Q: The target is a contact-dependent growth inhibition system immunity protein from Brenneria.

Target sequence: MFSRLIPLWAKSNKQKYSSVKTLIGVFFGPDYDIFGQDINEIMINYTSTVNDASRAILRDQLNALLDIQDDAELDSIMSELAENQFRPEPWGETWRSYLSKIKNYLV

Starting minibinder: MKKKREWKWVKLTVRKEDVNEETLIKALKKALKNQGEKPPITIIKRLAKYFTIVLKNDGAHMEGDTVTVELKFLVN

Computed backbone of the complex, before any changes:
């Protein structure tokens, strides 16, 4: 009757990678140009705007994504997180190179 | 003049319960005026939209009733 215990937090991708989803939706969203013209400028803005805890959480989620060996699996997850609002190719990146580049701004 | 992107800064302090777009538009206008800045209202509205999301996230990691952040943005 009260099987609310079933919900293993199966860790939907949006929950598991919520900070990555926020970065893409806010800083790389349709209005990204207010934060910067390229990944470098946007990430400098991001890191100056959010606090240390937020940056650490994002770094952990990026590491988890980059540990995914299968590029098709990574693409599927990232496409879900981006919700059709961001693709790395127009920026000259793949999902893997984009995530690696983002991670380098996080200490 | 040639289109040139200039970085601007604004520092906000707001109560966590007041983090919403309408309040942030007012707070941004006040803060920017105090810094001698007068960006277009369209820029302010865009900042308020995205800053609301950022401040709600960061507010969960800060002590007290208020949240303070510095925001850097580009103006046309």
């Amino acid at each position: 009757m009260f099987s609310r215990l079933i919900p293993l937090w199966a860790k939907s991708n949006k929950q598991k990678y919520s900070s990555v989803k926020t970065l893409i939706g806010v800083f790389f969203g349709p209005d990204y140009d207010i934060f910067g013209q390229d990944i470098n400028e946007i990430m400098i803005n991001y890191t100056s705007t959010v606090n240390d805890a937020s940056r650490a959480i994002l770094r952990d989620q990026l590491n988890a994504l980059l540990d995914i060996q299968d590029d098709a699996e990574l693409d599927s997850i990232m496409s879900e997180l981006a919700e059709n609002q961001f693709r790395p190719e127009p920026w000259g990146e793949t999902w893997r190179s984009y995530l690696s580049k983002i991670k380098n701004y996080l200490v | 003049m040639k289109k040139k992107r200039e970085w601007k800064w604004v520092k906000l302090t707001v109560r966590k319960e007041d983090v919403n777009e309408e309040t942030l538009i007012k707070a941004l206008k006040k803060a920017l005026k105090n810094q001698g800045e007068k960006p277009p209202i369209t820029i302010i509205k865009r900042l308020a939209k995205y800053f609301t999301i950022v401040l709600k996230n960061d507010g969960a990691h800060m002590e007290g009733d208020t949240v303070t952040v510095e925001l850097k943005f580009l103006v046309n």

A: All structures and outcomes here come from computational predictions, not laboratory measurements.

Q: What does the binder substitution Gly59Met do?

A: The score is essentially level, so the starting design remains the reference. Neither glycine nor methionine makes lasting contact with the target from this loop.

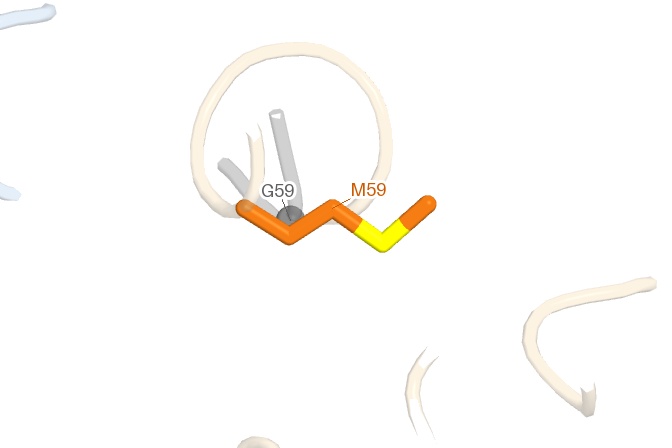
Gly59Met, with no target residue nearby; close-ups show old side chains gray, new ones orange and target residues blue. Dashes in these pictures mark polar contacts in a single prediction; the text follows the consensus of the predictions, so the two can differ.

Q: And Arg46Lys/Tyr50Lys/Gly59Met?

A: This candidate is superior by the score and becomes the reference. On helix 2, Lys46 keeps arginine's salt bridge to target Asp31 but gives up Asp33 and Ile34. Lys50 trades tyrosine's hydrogen bond to Asp31 for bonds to the target backbone at Val26 and Pro30, while lying against Val26, Asp31, Ile34 and Phe35. Lysine's greasy stem and charged tip plausibly suit this mixed surface, though neither lysine is tested alone.

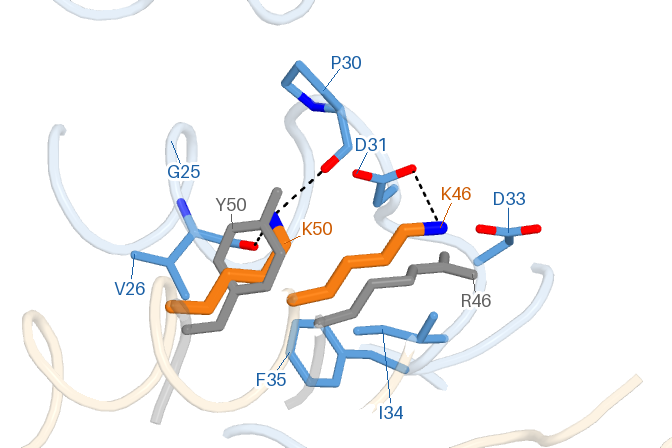
Tyr50Lys and Arg46Lys near target Val26, Pro30, Asp31, Asp33, Ile34 and Phe35.

Q: What about Ile43Val/Leu47Met/Leu74Ile?

A: The modelled interaction gets weaker. All three loosen around target Ile34: Val43 loses a faint contact, Met47 only grazes it, and Ile74, on strand 2, keeps the backbone hydrogen bond without leucine's packing against Ile34 and Gly36. Side-chain shape seems to matter here.

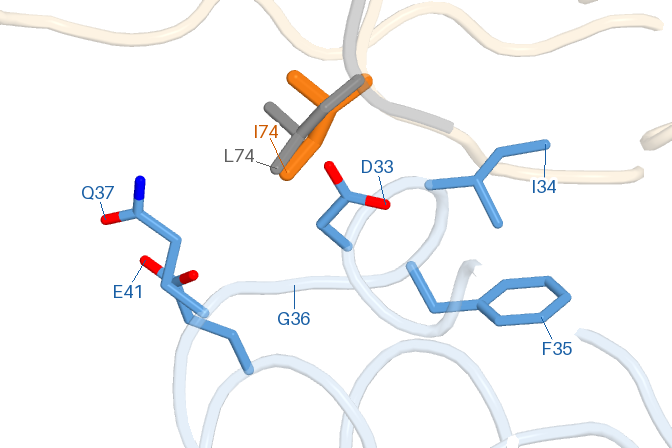
Leu74Ile beside target Ile34, Phe35 and Gly36.

Q: How does Arg5Lys/Lys50Pro/Phe51Tyr fare?

A: It is far inferior by the score, and no reliable bound arrangement emerges. Proline cannot reproduce Lys50's hydrogen bonds and tends to break helices, making it a likely but unproven cause.

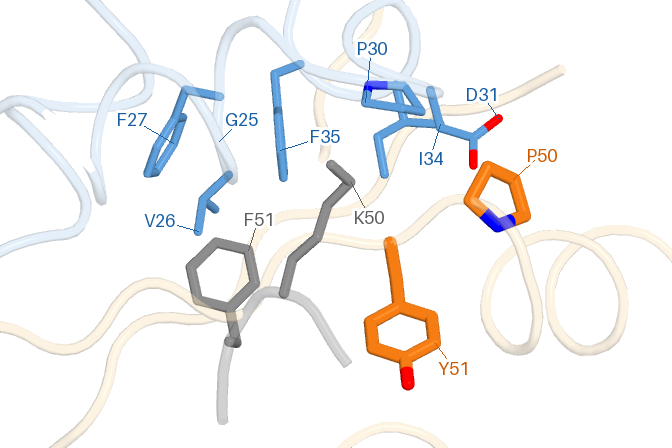
Lys50Pro and Phe51Tyr, overlaid on the earlier pose, near target Val26, Pro30 and Phe35.

Q: And Arg5His/Phe51Tyr?

A: The modelled interaction weakens. His5 rests against target Gln37, losing arginine's loop-borne salt bridge to Asp33. Tyr51 keeps phenylalanine's contacts with target Phe35 and Thr49 and adds a hydrogen bond to Asn45, which brings no net benefit in this pairing.

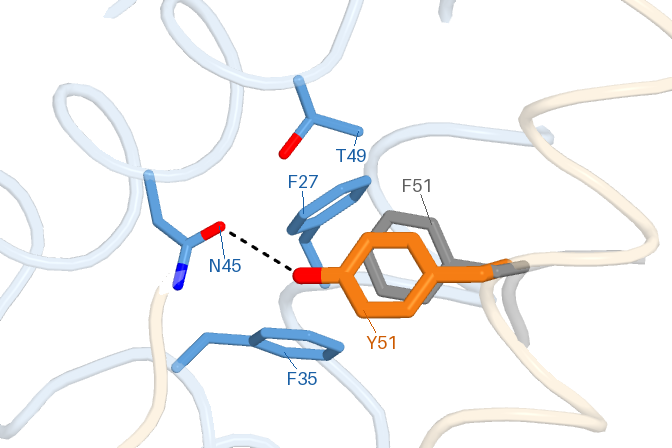
Phe51Tyr among target Phe27, Phe35, Asn45 and Thr49.

Q: What happens with Val54Leu/Ala60Val?

A: The modelled interaction gets much stronger, giving a new reference. Leu54, on helix 2, meets target Val26 and Phe27 as valine does, perhaps filling that hydrophobic patch better. In the loop, Val60 brushes target Thr49 and Asn51, where alanine makes no contact. Binder Met59 now settles against target Thr22 and Val50, while binder Phe51 loses its contacts. The two substitutions share the credit.

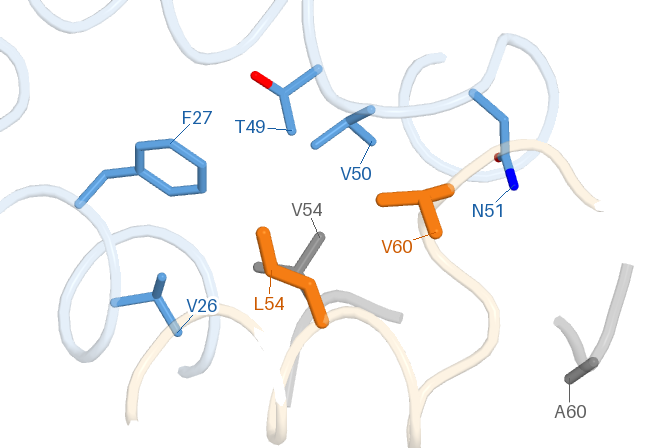
Val54Leu and Ala60Val with target Val26, Phe27, Thr49, Val50 and Asn51.

Q: And Glu70Thr?

A: It is superior by the score and is carried forward. Glutamate skims target Thr49 and threonine stays clear, so contacts do not explain the gain. Threonine's preference for strands may steady the binder's strand 2.

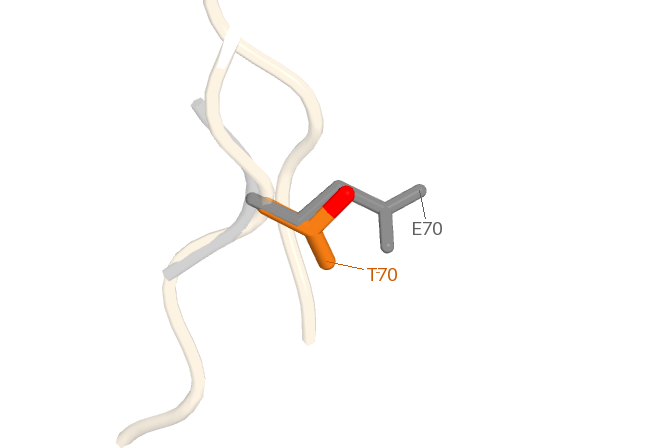
Glu70Thr, with no target residue close enough to draw.

Q: What does Leu74Lys do?

A: The score marks it as inferior. Lysine keeps the backbone bond and packing with target Ile34 and adds a salt bridge to Glu41, but loses Gly36. An exposed charge pair may be poor compensation for leucine's fit.

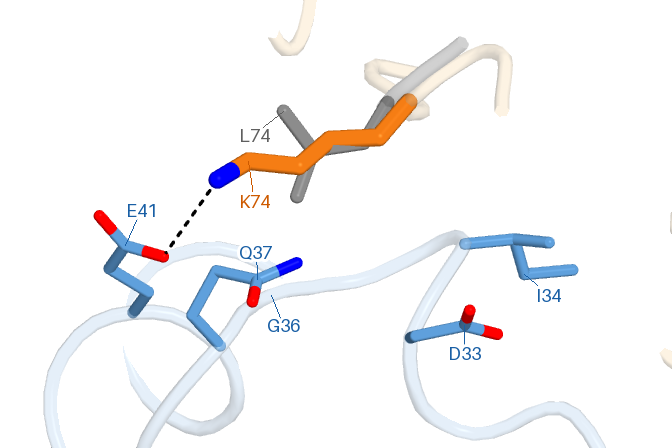
Leu74Lys near target Ile34, Gly36 and Glu41.

Q: How about Asn57Gln/Val69Ile/Leu71Val?

A: The score hardly moves, and the reference stays. Gln57 gains a hydrogen bond to target Thr22, Ile69 presses more firmly on Thr49, and Val71 shifts from Thr49 to Phe35. Binder Met59 loses a backbone bond to target Asn51, possibly offsetting these gains.

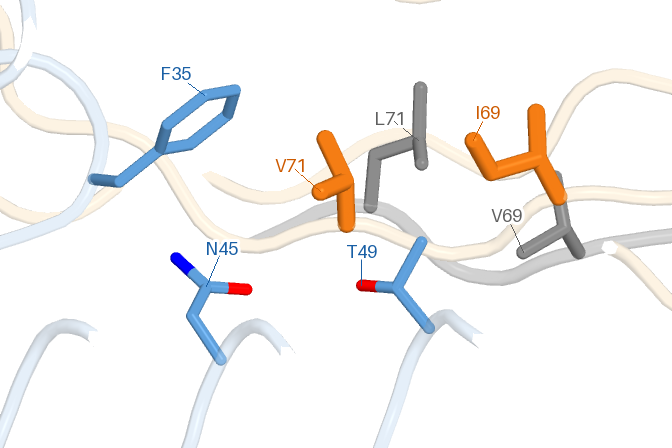
Leu71Val and Val69Ile near target Phe35, Asn45 and Thr49.

Q: And Asp58Gly/His61Asp/Leu74Lys?

A: A weaker modelled interaction results. The loop contacts with target Asn51 persist: a backbone bond from Gly58 and a light touch from Asp61. Lys74 bridges to target Glu41 and even retains Gly36, so losing Gly36 cannot be the whole explanation for lysine's poor showing.

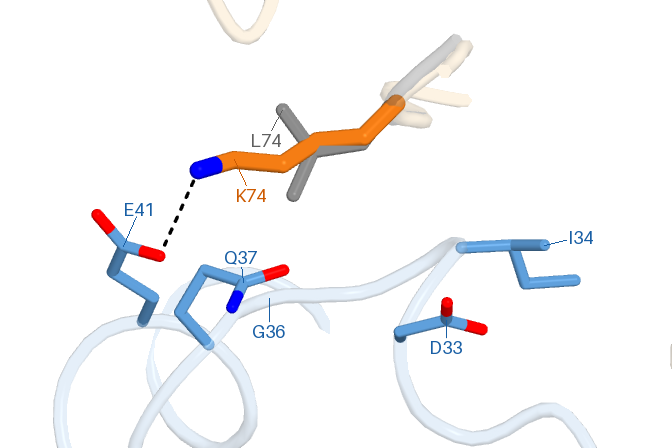
Leu74Lys with target Ile34, Gly36 and Glu41.

Q: What about Leu71Val/Leu74Lys?

A: The modelled interaction gets much weaker. Val71 loses leucine's slight contact with target Thr49, and Lys74 leaves the target altogether, backbone bond included. Replacing both leucines may unsettle strand 2.

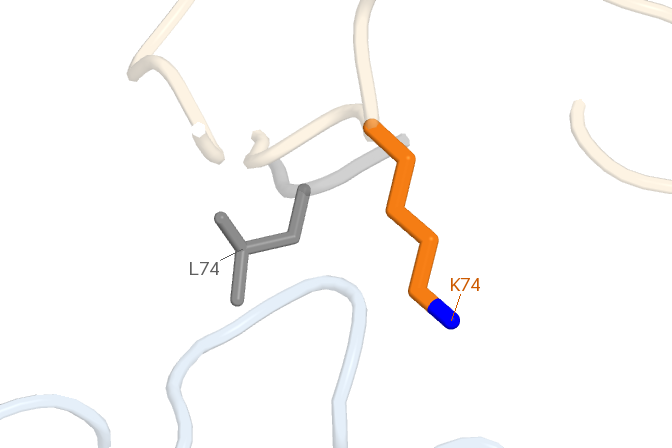
Leu74Lys, with the old binder overlaid on the new pose and no target residue nearby.

Q: And Arg5Pro?

A: By the score it is about equal, and the reference is kept. Proline only brushes target Gln37, giving up arginine's salt bridge and hydrogen bond to Asp33. Those bonds therefore look dispensable.

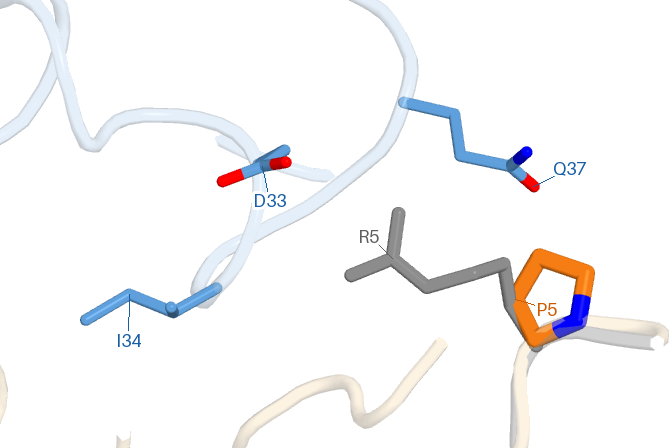
Arg5Pro near target Asp33, Ile34 and Gln37.

Q: How does Asp58Gly/Leu71Val/Leu74Lys compare?

A: It is greatly inferior by the score. Gly58 keeps its backbone bond to target Asn51, and Val71 reaches Phe35. Lys74 holds the backbone bond to target Ile34, but with neither packing nor a salt bridge. Binder Lys46 also loses Ile34, again suggesting that covering this residue matters.

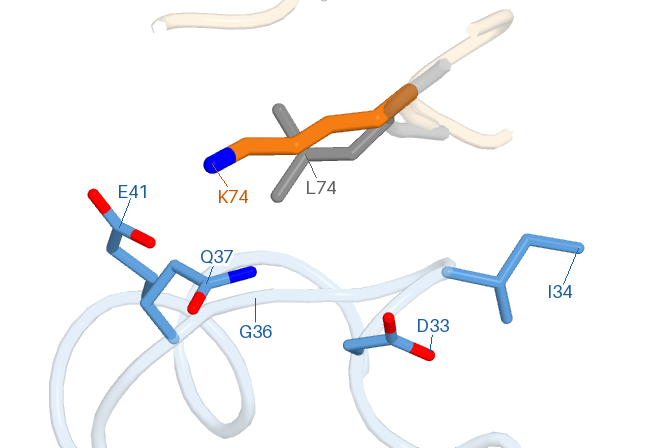
Leu74Lys alongside target Asp33, Ile34, Gly36 and Glu41.

Q: What about Lys46Glu/Leu47Ile?

A: The modelled interaction weakens sharply. Glu46 replaces the salt bridge to target Asp31 with a like charge, so repulsion is the probable cause. Ile47 still lies against target Ile34, but binder Leu74 loses both its packing and its backbone bond there.

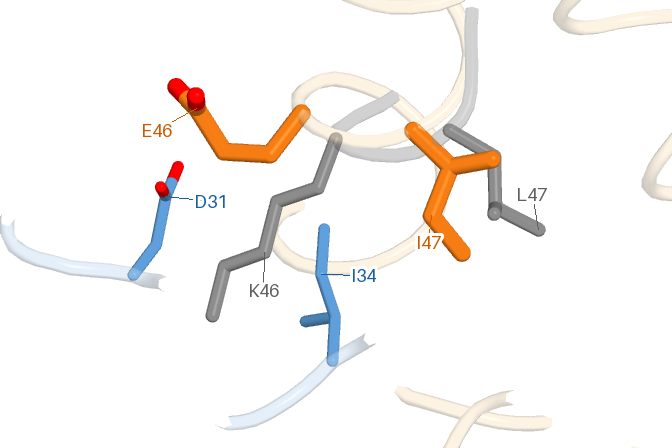
Lys46Glu and Leu47Ile facing target Asp31 and Ile34.

Q: And Phe73Val?

A: This candidate is far inferior by the score. Both side chains only graze target Ile34 and Asn45, so direct contact explains little. Binder Lys46 loses target Ile34, and binder Lys50 gains it but loses its bond to Pro30. The ring may support the binder's own core, holding helix 2 in place.

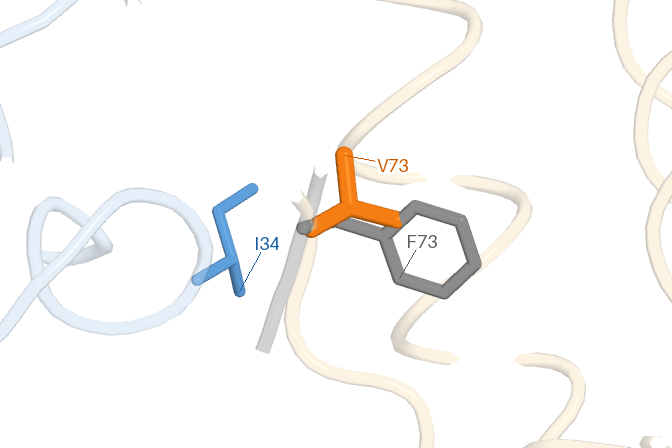
Phe73Val near target Ile34.

Q: What does Met1Ser/His61Asp do?

A: The modelled interaction is practically unchanged, so neither substitution is kept. Position 1 stays off the target, and position 61 still skims target Asn51. Binder Lys50 loses its bonds to the target backbone without evident cost.

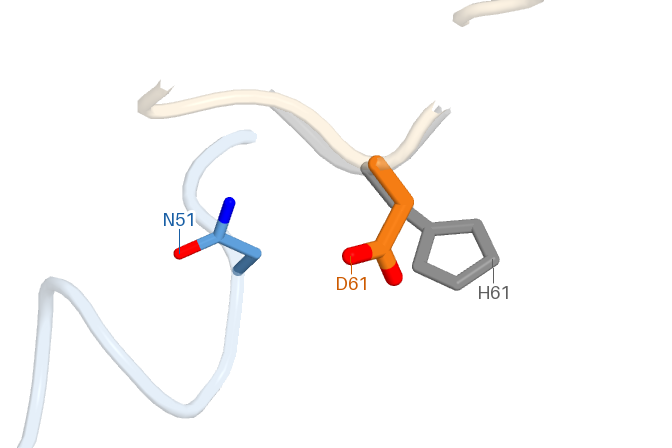
His61Asp beside target Asn51.

Q: And Arg5Asn/Leu47Ala/Lys72Leu?

A: It comes out inferior by the score. Asn5 loses target Asp33, the small Ala47 scarcely reaches Ile34, and Leu72, on strand 2, drops the backbone bond to Asn45. Binder Leu74 also loses its hold on target Ile34. Since Arg5 appears replaceable, the other two substitutions are likelier causes.

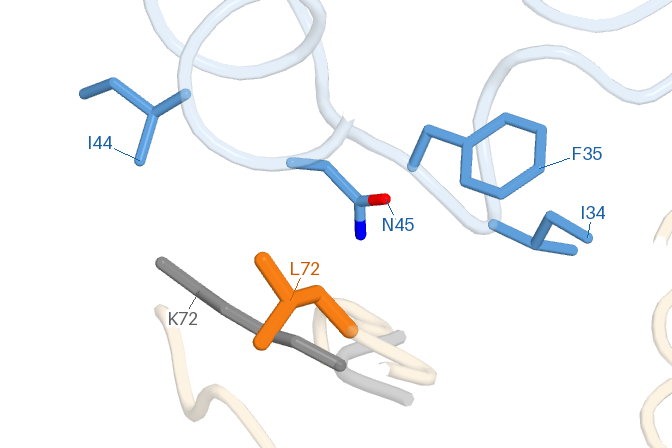
Lys72Leu near target Ile34, Phe35, Ile44 and Asn45.

Q: Which design is best overall?

A: The reference carrying Arg46Lys/Tyr50Lys/Val54Leu/Gly59Met/Ala60Val/Glu70Thr. It is far superior to the start by the score, and its interface is predicted with confidence.

Final sequence: MKKKREWKWVKLTVRKEDVNEETLIKALKKALKNQGEKPPITIIKKLAKKFTILLKNDMVHMEGDTVTVTLKFLVN

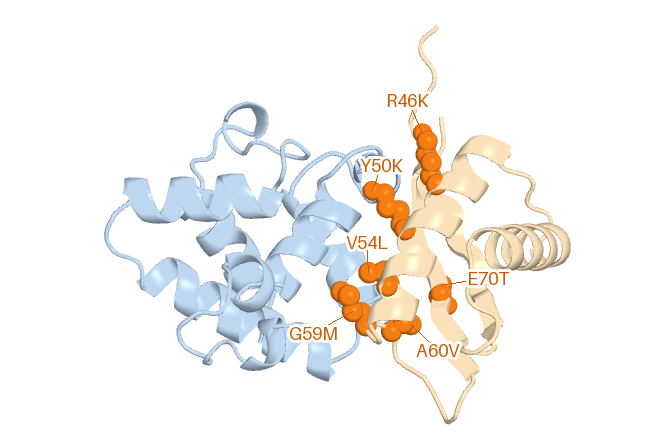
The final complex, with the target pale blue, the binder pale orange and substituted side chains as orange spheres.

Q: What does this target want from a binder?

A: The predictions favor hydrophobic cover for target Ile34 from binder Leu47 and Leu74, with position 74 also pairing backbone to backbone. They favor a positive charge at binder 46 facing target Asp31, and a long, amine-tipped Lys50 across target Val26 and Phe35. Binder Ile53 and Leu54 cover the target's Val26 and Phe27 patch, and binder Trp7 lies over target Phe35, Gly36 and Glu41. Binder Met59 rests on target Thr22 and Val50, while backbone bonds tie binder 58 and 59 to target Asn51, and binder 72 to target Asn45. Away from the main contacts, Thr70 and the Phe73 ring are preferred, and binder positions 1, 5 and 61 look tolerant.

The predictions disfavor shrinking binder Phe73 to valine and placing lysine at 74, especially alongside valine at 71. On evidence from combined substitutions, they also argue against an acid at 46, proline at 50 and a small side chain at 47.